# Designing a nanobody against a SpoVG family protein

The target is a SpoVG family protein from Bacillota.

Target sequence: MEITDIRMNLLDNAGGVKAIGSFSLDNSFAVRGMRVMEDKKGRNFVAFPSRERANGDYEDIAFPLSKEFYHQITDAFMKEFHRKQEEMASQEQDKFQDQGQKPTEDVPKPHRGRGR

Starting nanobody, numbered sequentially: QLQLVESGGGLVQAGGSLRLSCTASGSSNYMGWFRQGPGKEREFVAVINVRFGSTYYVDSVKGRFTISRDNAKNTLYLQMNSLKSEDTAVYYCAALLAPFDWDHAYWGKGTRVTVSS

Predicted complex (target, then binder):
Amino acid sequence: MEITDIRMNLLDNAGGVKAIGSFSLDNSFAVRGMRVMEDKKGRNFVAFPSRERANGDYEDIAFPLSKEFYHQITDAFMKEFHRKQEEMASQEQDKFQDQGQKPTEDVPKPHRGRGR
Amino acid sequence: QLQLVESGGGLVQAGGSLRLSCTASGSSNYMGWFRQGPGKEREFVAVINVRFGSTYYVDSVKGRFTISRDNAKNTLYLQMNSLKSEDTAVYYCAALLAPFDWDHAYWGKGTRVTVSS
């Protein structure tokens, strides 16, 4: 079973959630609700899709049944996480070089300027 | 935060049986047992998905050890049968944040099991 089509969005400030994303199995079955989390020691780990139970606890609703498949999924997901972080860092570096290395901006809110 | 307390360790003859218990002060989706023998690294023994009930064992204990959980008592068990001297170790209860993720686990203090010949 092949891990395919990993998709991910980085997050800045979501209470220990560093990214959200999805993957597909053999381009045929999608798993959404994957997260990259940060533990209390600042280390990243992959969390599987979960739902809130009536008592406020969470339970995983899609998860690997073997250690080998767990590593297959999480290694692929963490590789994409690091690639996205490197891509974002390069984009920020390019902005600084384009702007004479002054990254702070007085940026107006873009949605208010639309259609006017 | 999560507190894990193991009990049930002791001295037992080879071929004997022992049941370990672990009480938890909170909930976790995945719970397991690990062990550390003399001069060895801590190694995986068994894990259970608490709500789904699926289990996974290291090969050396399959057919001899059984992991189980009493959800009402929030208690994890390890039934150890046909014990061998190589099963001598400190046994640790663990709660995992993700399946098979030993690096992000909460650990108990451990309970010692000694298997004498």

All structures and binding changes here are computed predictions, not experimental observations.

## Around the target's Asp60

Problem 1. The binder's Asn29 only grazes the target's Tyr58, Glu59 and Asp60. What does N29Q do?

Solution. The swap is predicted to be advantageous and is kept. Gln29 rests against Asp60 and hydrogen-bonds to its backbone, probably because the extra methylene brings the amide within reach.

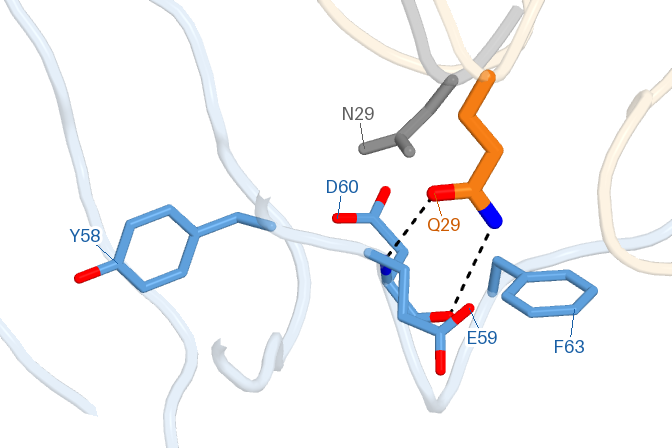
N29Q, with the old side chain gray, the new one orange, and target Tyr58, Glu59, Asp60 and Phe63 blue. Here and below, any dashes link polar atoms that lie close in one sampled model; only those that persist from model to model count as bonds in the text.

Problem 2. Binder Tyr30 hydrogen-bonds to target Asp60, and binder Phe52 lies against target Phe63 and Leu65. How does Y30F+F52Y fare?

Solution. It is predicted to be severely damaging and is dropped. No reliable bound arrangement emerges. Removing the hydroxyl that serves Asp60 could be responsible, as could adding one beside hydrophobic residues.

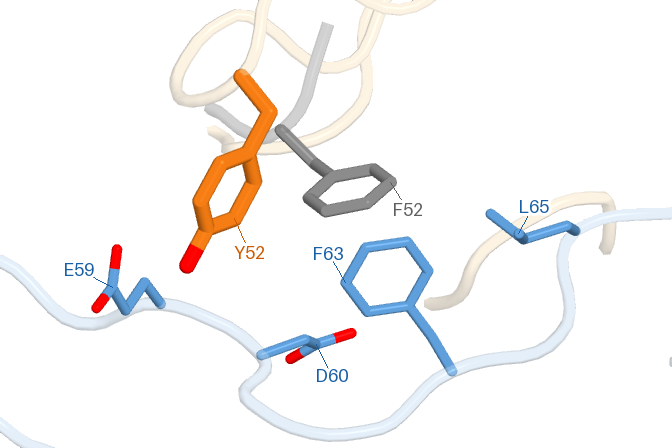
F52Y with target Glu59, Asp60, Phe63 and Leu65.

Problem 3. Binder Tyr30 also leans on target Asp60, while binder Asp101 skims target Phe45 and Tyr70. What about Y30H+D101N?

Solution. This variant is predicted to bind more weakly and is set aside. His30 keeps the hydrogen bond but loses the packing, and Asn101 stays peripheral. The smaller ring may be the cause, though neither swap is isolated.

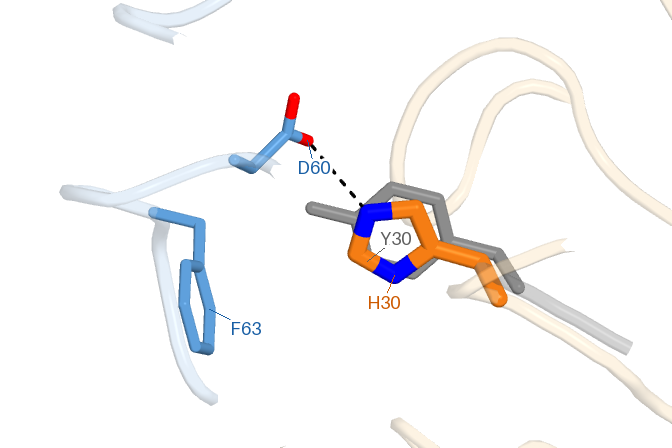
Y30H with target Asp60 and Phe63.

## The target's Phe45 strand and Pro64 to Tyr70 stretch

Problem 4. Binder Ser54 brushes target Leu65; binder His104 hydrogen-bonds to target Asp39 and sits against it and Phe45. What follows from S54T+H104F?

Solution. Much weaker binding is predicted, so neither swap stays. The complex cannot be modelled with confidence. Phenylalanine cannot supply histidine's hydrogen bond, which is one plausible cause.

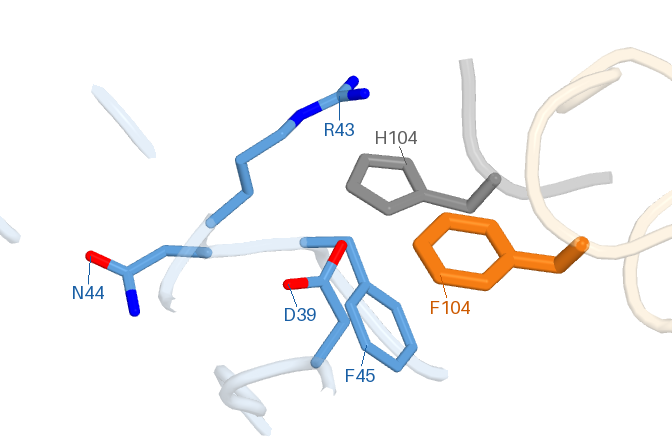
H104F with target Asp39, Arg43, Asn44 and Phe45.

Problem 5. Binder Phe100 nestles among target Pro64, Leu65, Ser66, Lys67 and Tyr70, and binder Asp103 makes a backbone hydrogen bond with target Arg43. What does F100W+D103W do?

Solution. The pair is predicted to be highly damaging and is discarded. The binder finds no dependable position, perhaps because one or both tryptophans are too bulky.

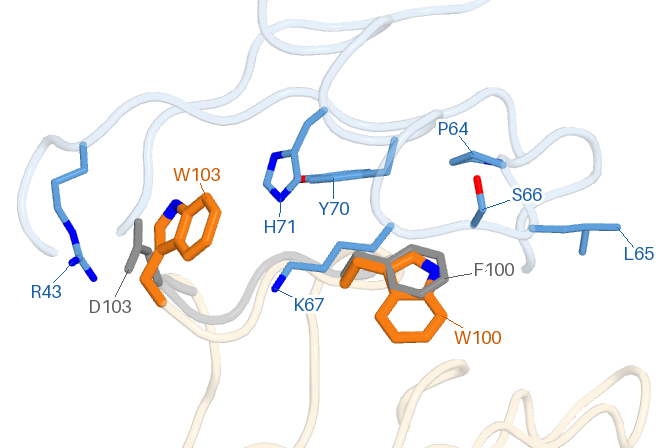
F100W+D103W with target Arg43, Pro64, Leu65, Lys67 and Tyr70.

Problem 6. What if F100R alone replaces the binder ring lying along target Pro64 to Lys67 and Tyr70?

Solution. The variant is predicted to bind far more weakly, and Phe100 stays. Its contacts are uncertain, but a flexible, charged chain presumably substitutes poorly for a flat, nonpolar ring.

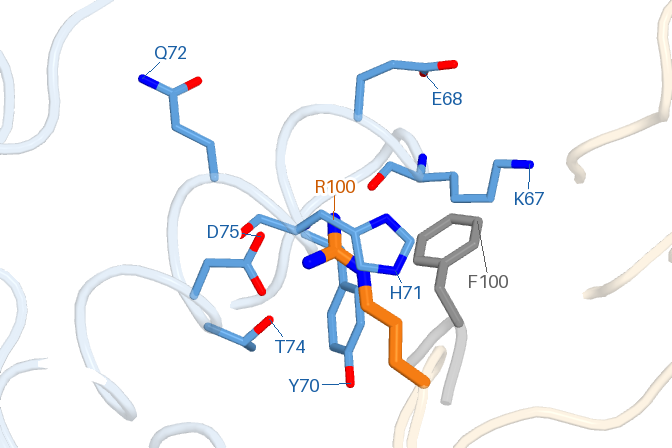
F100R laid onto the earlier design's pose, with target Lys67, Glu68, Tyr70 and His71.

Problem 7. How does the neutral swap F100Q fare against that same target stretch?

Solution. It too is predicted to be very damaging and is rejected. No trustworthy pose results. Since glutamine is uncharged, losing the ring's packing seems a better explanation than charge alone.

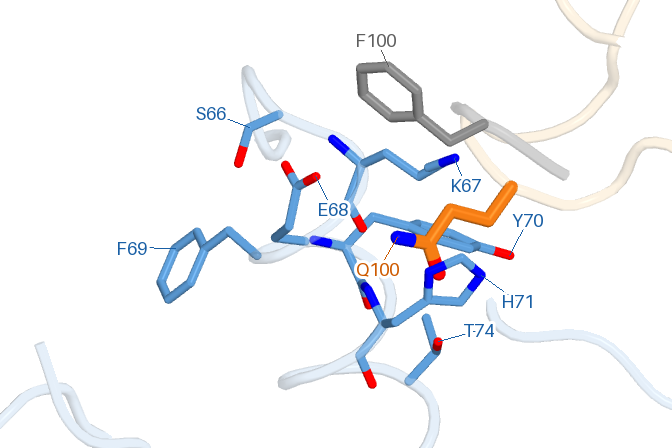
F100Q laid onto the earlier design's pose, with target Ser66, Lys67, Tyr70 and His71.

Problem 8. Binder Asp101 has only glancing contact with target Phe45 and Tyr70. What does D101S change?

Solution. The swap is predicted to be tolerated, without gain, so the best design so far stands. Ser101 just brushes Tyr70, and the acid appears dispensable.

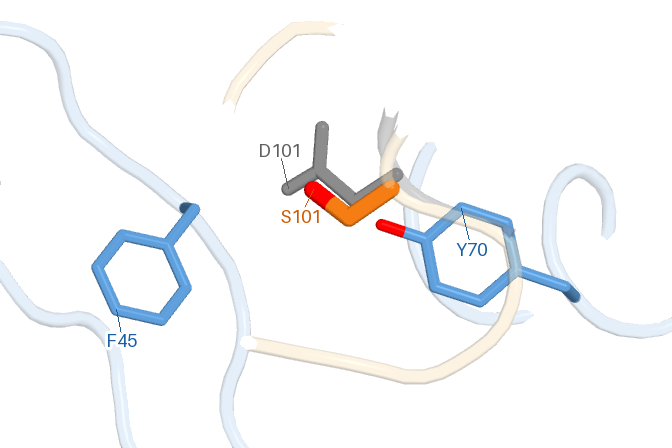
D101S with target Phe45 and Tyr70.

## The target's Arg53 and the surface around Phe48

Problem 9. Binder Arg51 lies against target Glu59 and the likewise positive Arg53; binder Ala98 scarcely reaches target Phe45 and Val46. What comes of R51L+A98I?

Solution. The variant is predicted to bind more tightly and becomes the best design so far. Leu51 keeps the Glu59 contact, while Ile98 fits against target Phe45, Ala47, Phe48 and Tyr70. Binder Asp103 trades its backbone hydrogen bond with target Arg43 for packing and a salt bridge. Relieved repulsion and fuller hydrophobic burial may both contribute; the trial cannot separate them.

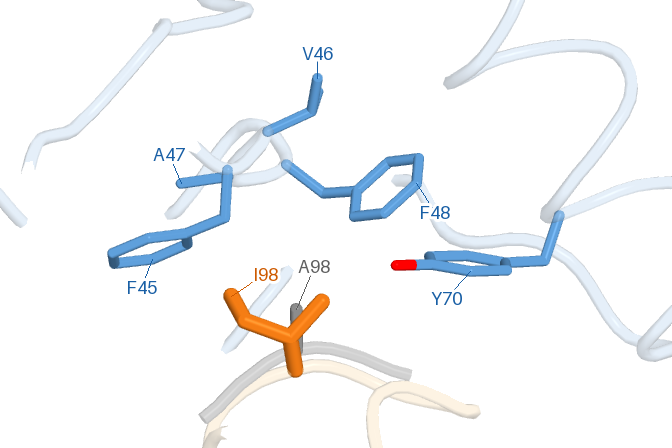
A98I with target Phe45, Val46, Ala47, Phe48 and Tyr70.

Problem 10. In this new background, binder Phe100 still contacts target Pro64 to Lys67 and Tyr70. What does F100R do now?

Solution. Again it is predicted to be severely damaging and is dropped. No convincing complex forms, suggesting that the binder's Ile98 cannot compensate for the missing ring.

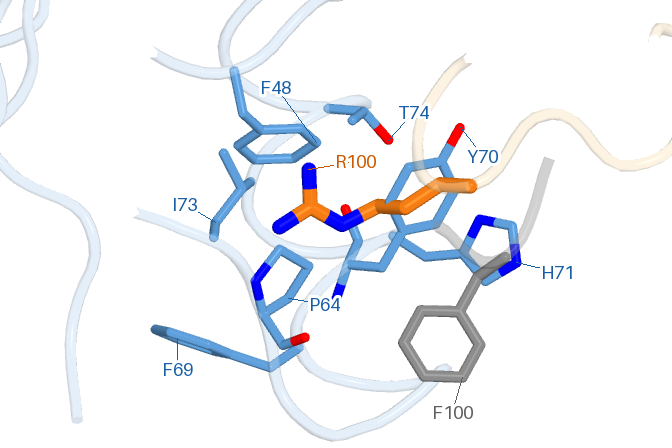
F100R laid onto the earlier design's pose, with target Phe48, Pro64, Tyr70 and His71.

Problem 11. F100Y adds a hydroxyl to the binder ring in that same site. What happens?

Solution. The design is predicted to bind much more weakly, so phenylalanine remains. Tyr100 holds on to target Ser66, Lys67 and Tyr70 but loses Pro64 and Leu65. Binder Ile98 and Pro99 both leave target Phe48, and Ile98 also leaves Ala47. Accommodating the hydroxyl seems to displace the loop.

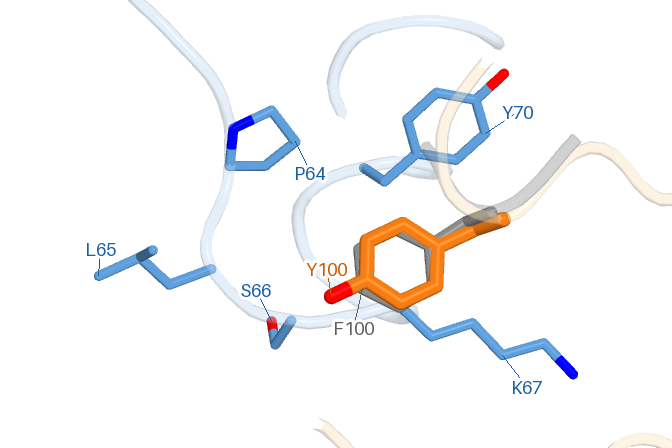
F100Y with target Pro64, Leu65, Ser66, Lys67 and Tyr70.

Problem 12. Binder Ser27 grazes target Asp57, and binder Pro99 rests on target Phe48 and Pro64. How does S27D+P99L fare?

Solution. The combination is predicted to be highly damaging and is not kept. Its pose is unresolved. Losing proline's rigidity could unsettle the loop, or the new acid could repel Asp57.

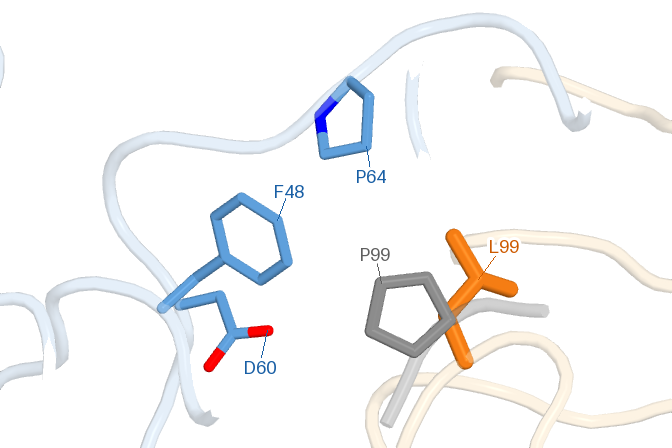
P99L with target Phe48, Asp60 and Pro64.

## The target's Lys67 and the binder's loops

Problem 13. Binder Trp102 makes only slight contact with target Lys67. What does W102E do?

Solution. This swap is predicted to be advantageous and is carried forward. The contacts do not explain why: Glu102 has no steady partner, and binder Phe100 and Asp103 lose packing with target Pro64 and Arg43, respectively. Longer-range attraction to Lys67 is one possibility.

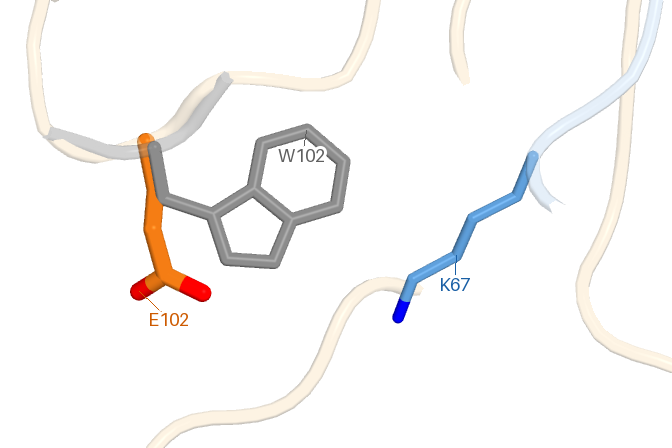
W102E with target Lys67.

Problem 14. Binder Ser28 has no lasting contact with the target. What is the effect of S28T?

Solution. It is predicted to be tolerated, leaving binding about the same, and is not adopted. Thr28 also stays clear of the target, so its added methyl probably has nothing to engage.

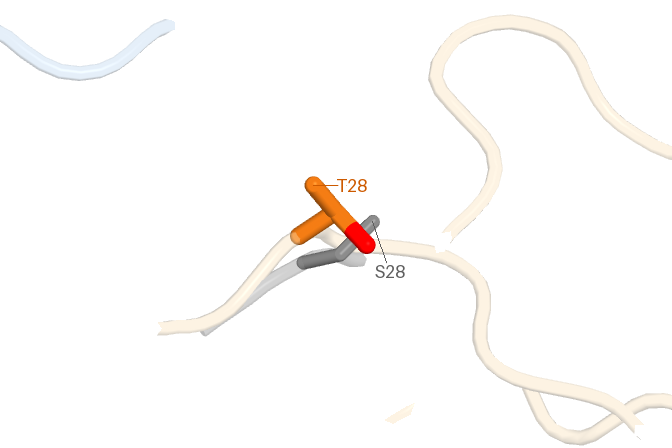
S28T, with no target residue close enough to be drawn.

Problem 15. Binder Tyr56 lies over target Ser66 and Lys67 and hydrogen-bonds to Glu68. What follows from Y56L?

Solution. Far weaker binding is predicted, and tyrosine is retained. Leu56 merely brushes Lys67, while binder Ile98 loses target Phe48 and binder Phe100 loses target Leu65. The tyrosine's ring and hydroxyl may help seat the wider interface.

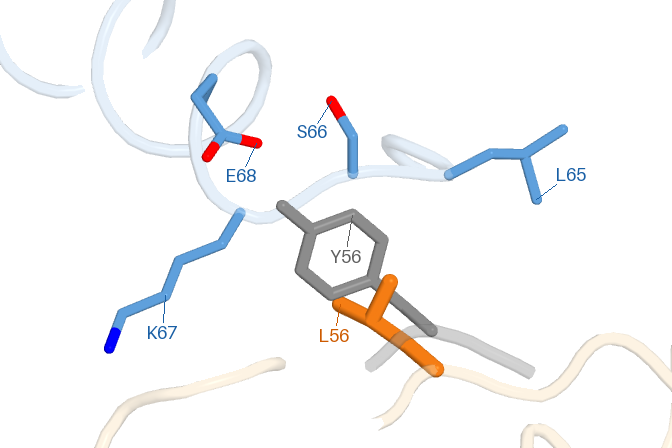
Y56L with target Leu65, Ser66, Lys67 and Glu68.

Problem 16. Binder Tyr30 engages target Asp60, and binder Phe100 now touches target Leu65, Ser66, Lys67 and Tyr70. What about Y30R+F100L?

Solution. Together they are predicted to be very damaging, and both are discarded. No reliable pose is found. Although arginine could pair with an acid and leucine is hydrophobic, either site may depend on its ring's shape.

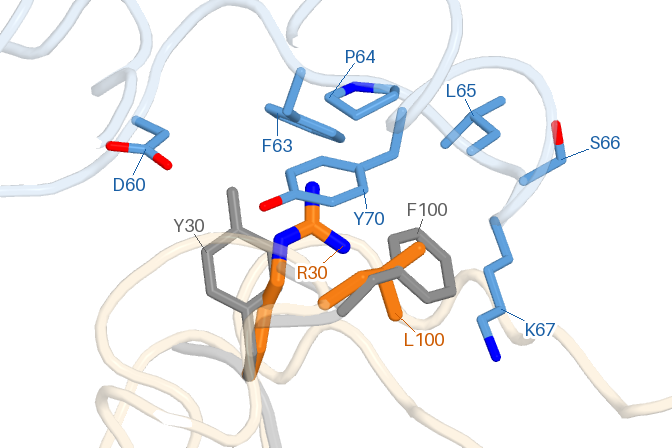
Y30R+F100L laid onto the earlier design's pose, with target Asp60, Phe63, Leu65, Lys67 and Tyr70.

Problem 17. Binder Ala105 has no steady partner on the target. What does A105G do?

Solution. The swap is predicted to be neutral, and the best design so far is unchanged. Gly105 makes no lasting contact either, so the methyl seems to matter little.

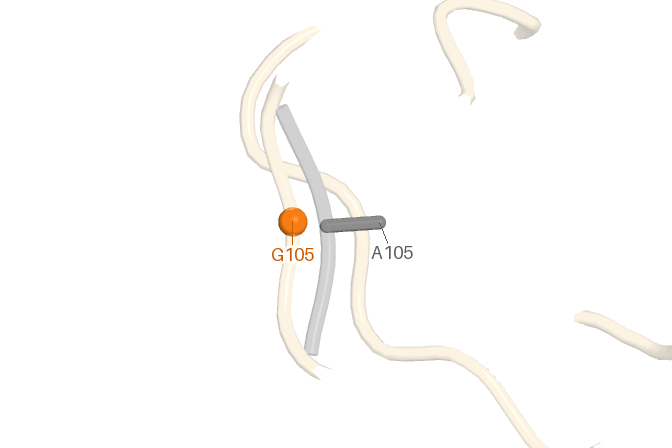
A105G, with no target residue close enough to be drawn.

## The whole interface

The overall best design carries N29Q+R51L+A98I+W102E. It is predicted to bind far more tightly than the starting nanobody, with moderate confidence in the modelled interface.

Final sequence: QLQLVESGGGLVQAGGSLRLSCTASGSSQYMGWFRQGPGKEREFVAVINVLFGSTYYVDSVKGRFTISRDNAKNTLYLQMNSLKSEDTAVYYCAALLIPFDEDHAYWGKGTRVTVSS

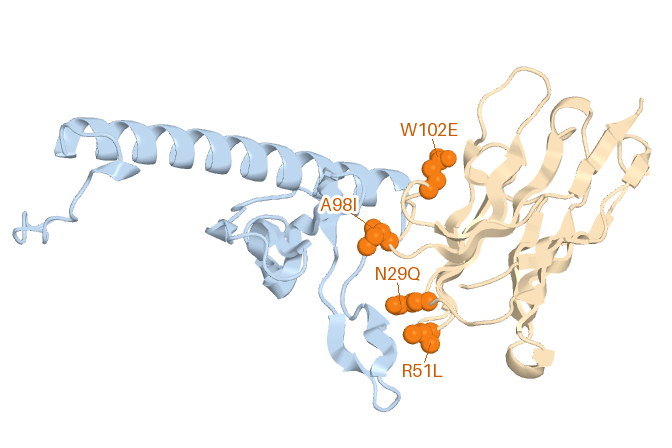
The final complex, with the target pale blue, the binder pale orange, and side chains that differ from the start as orange spheres.

The predictions favor a closely fitted hydrophobic run on the binder: Ile98 against target Phe45, Ala47 and Phe48; Pro99 against target Phe48 and Pro64; and Phe100 against target Leu65 to Lys67 and Tyr70. The case for phenylalanine at 100 is strongest, since even tyrosine is predicted to be very damaging. Binder Phe52 adds packing with target Phe63 and Leu65.

Around this run, they favor side chains that both pack and hydrogen-bond: binder Gln29 and Tyr30 at target Asp60, Tyr56 at target Glu68, and His104 at target Asp39. They also favor glutamate at binder position 102 and, at least alongside Ile98, an uncharged leucine at 51.

The changes to avoid, by these predictions, are replacing the binder's Phe100 and stripping Tyr56 of its ring and hydroxyl. Altering its Tyr30, Phe52, Pro99 or His104 also looks risky, as does a positive charge beside target Arg53, though that evidence comes only from paired swaps.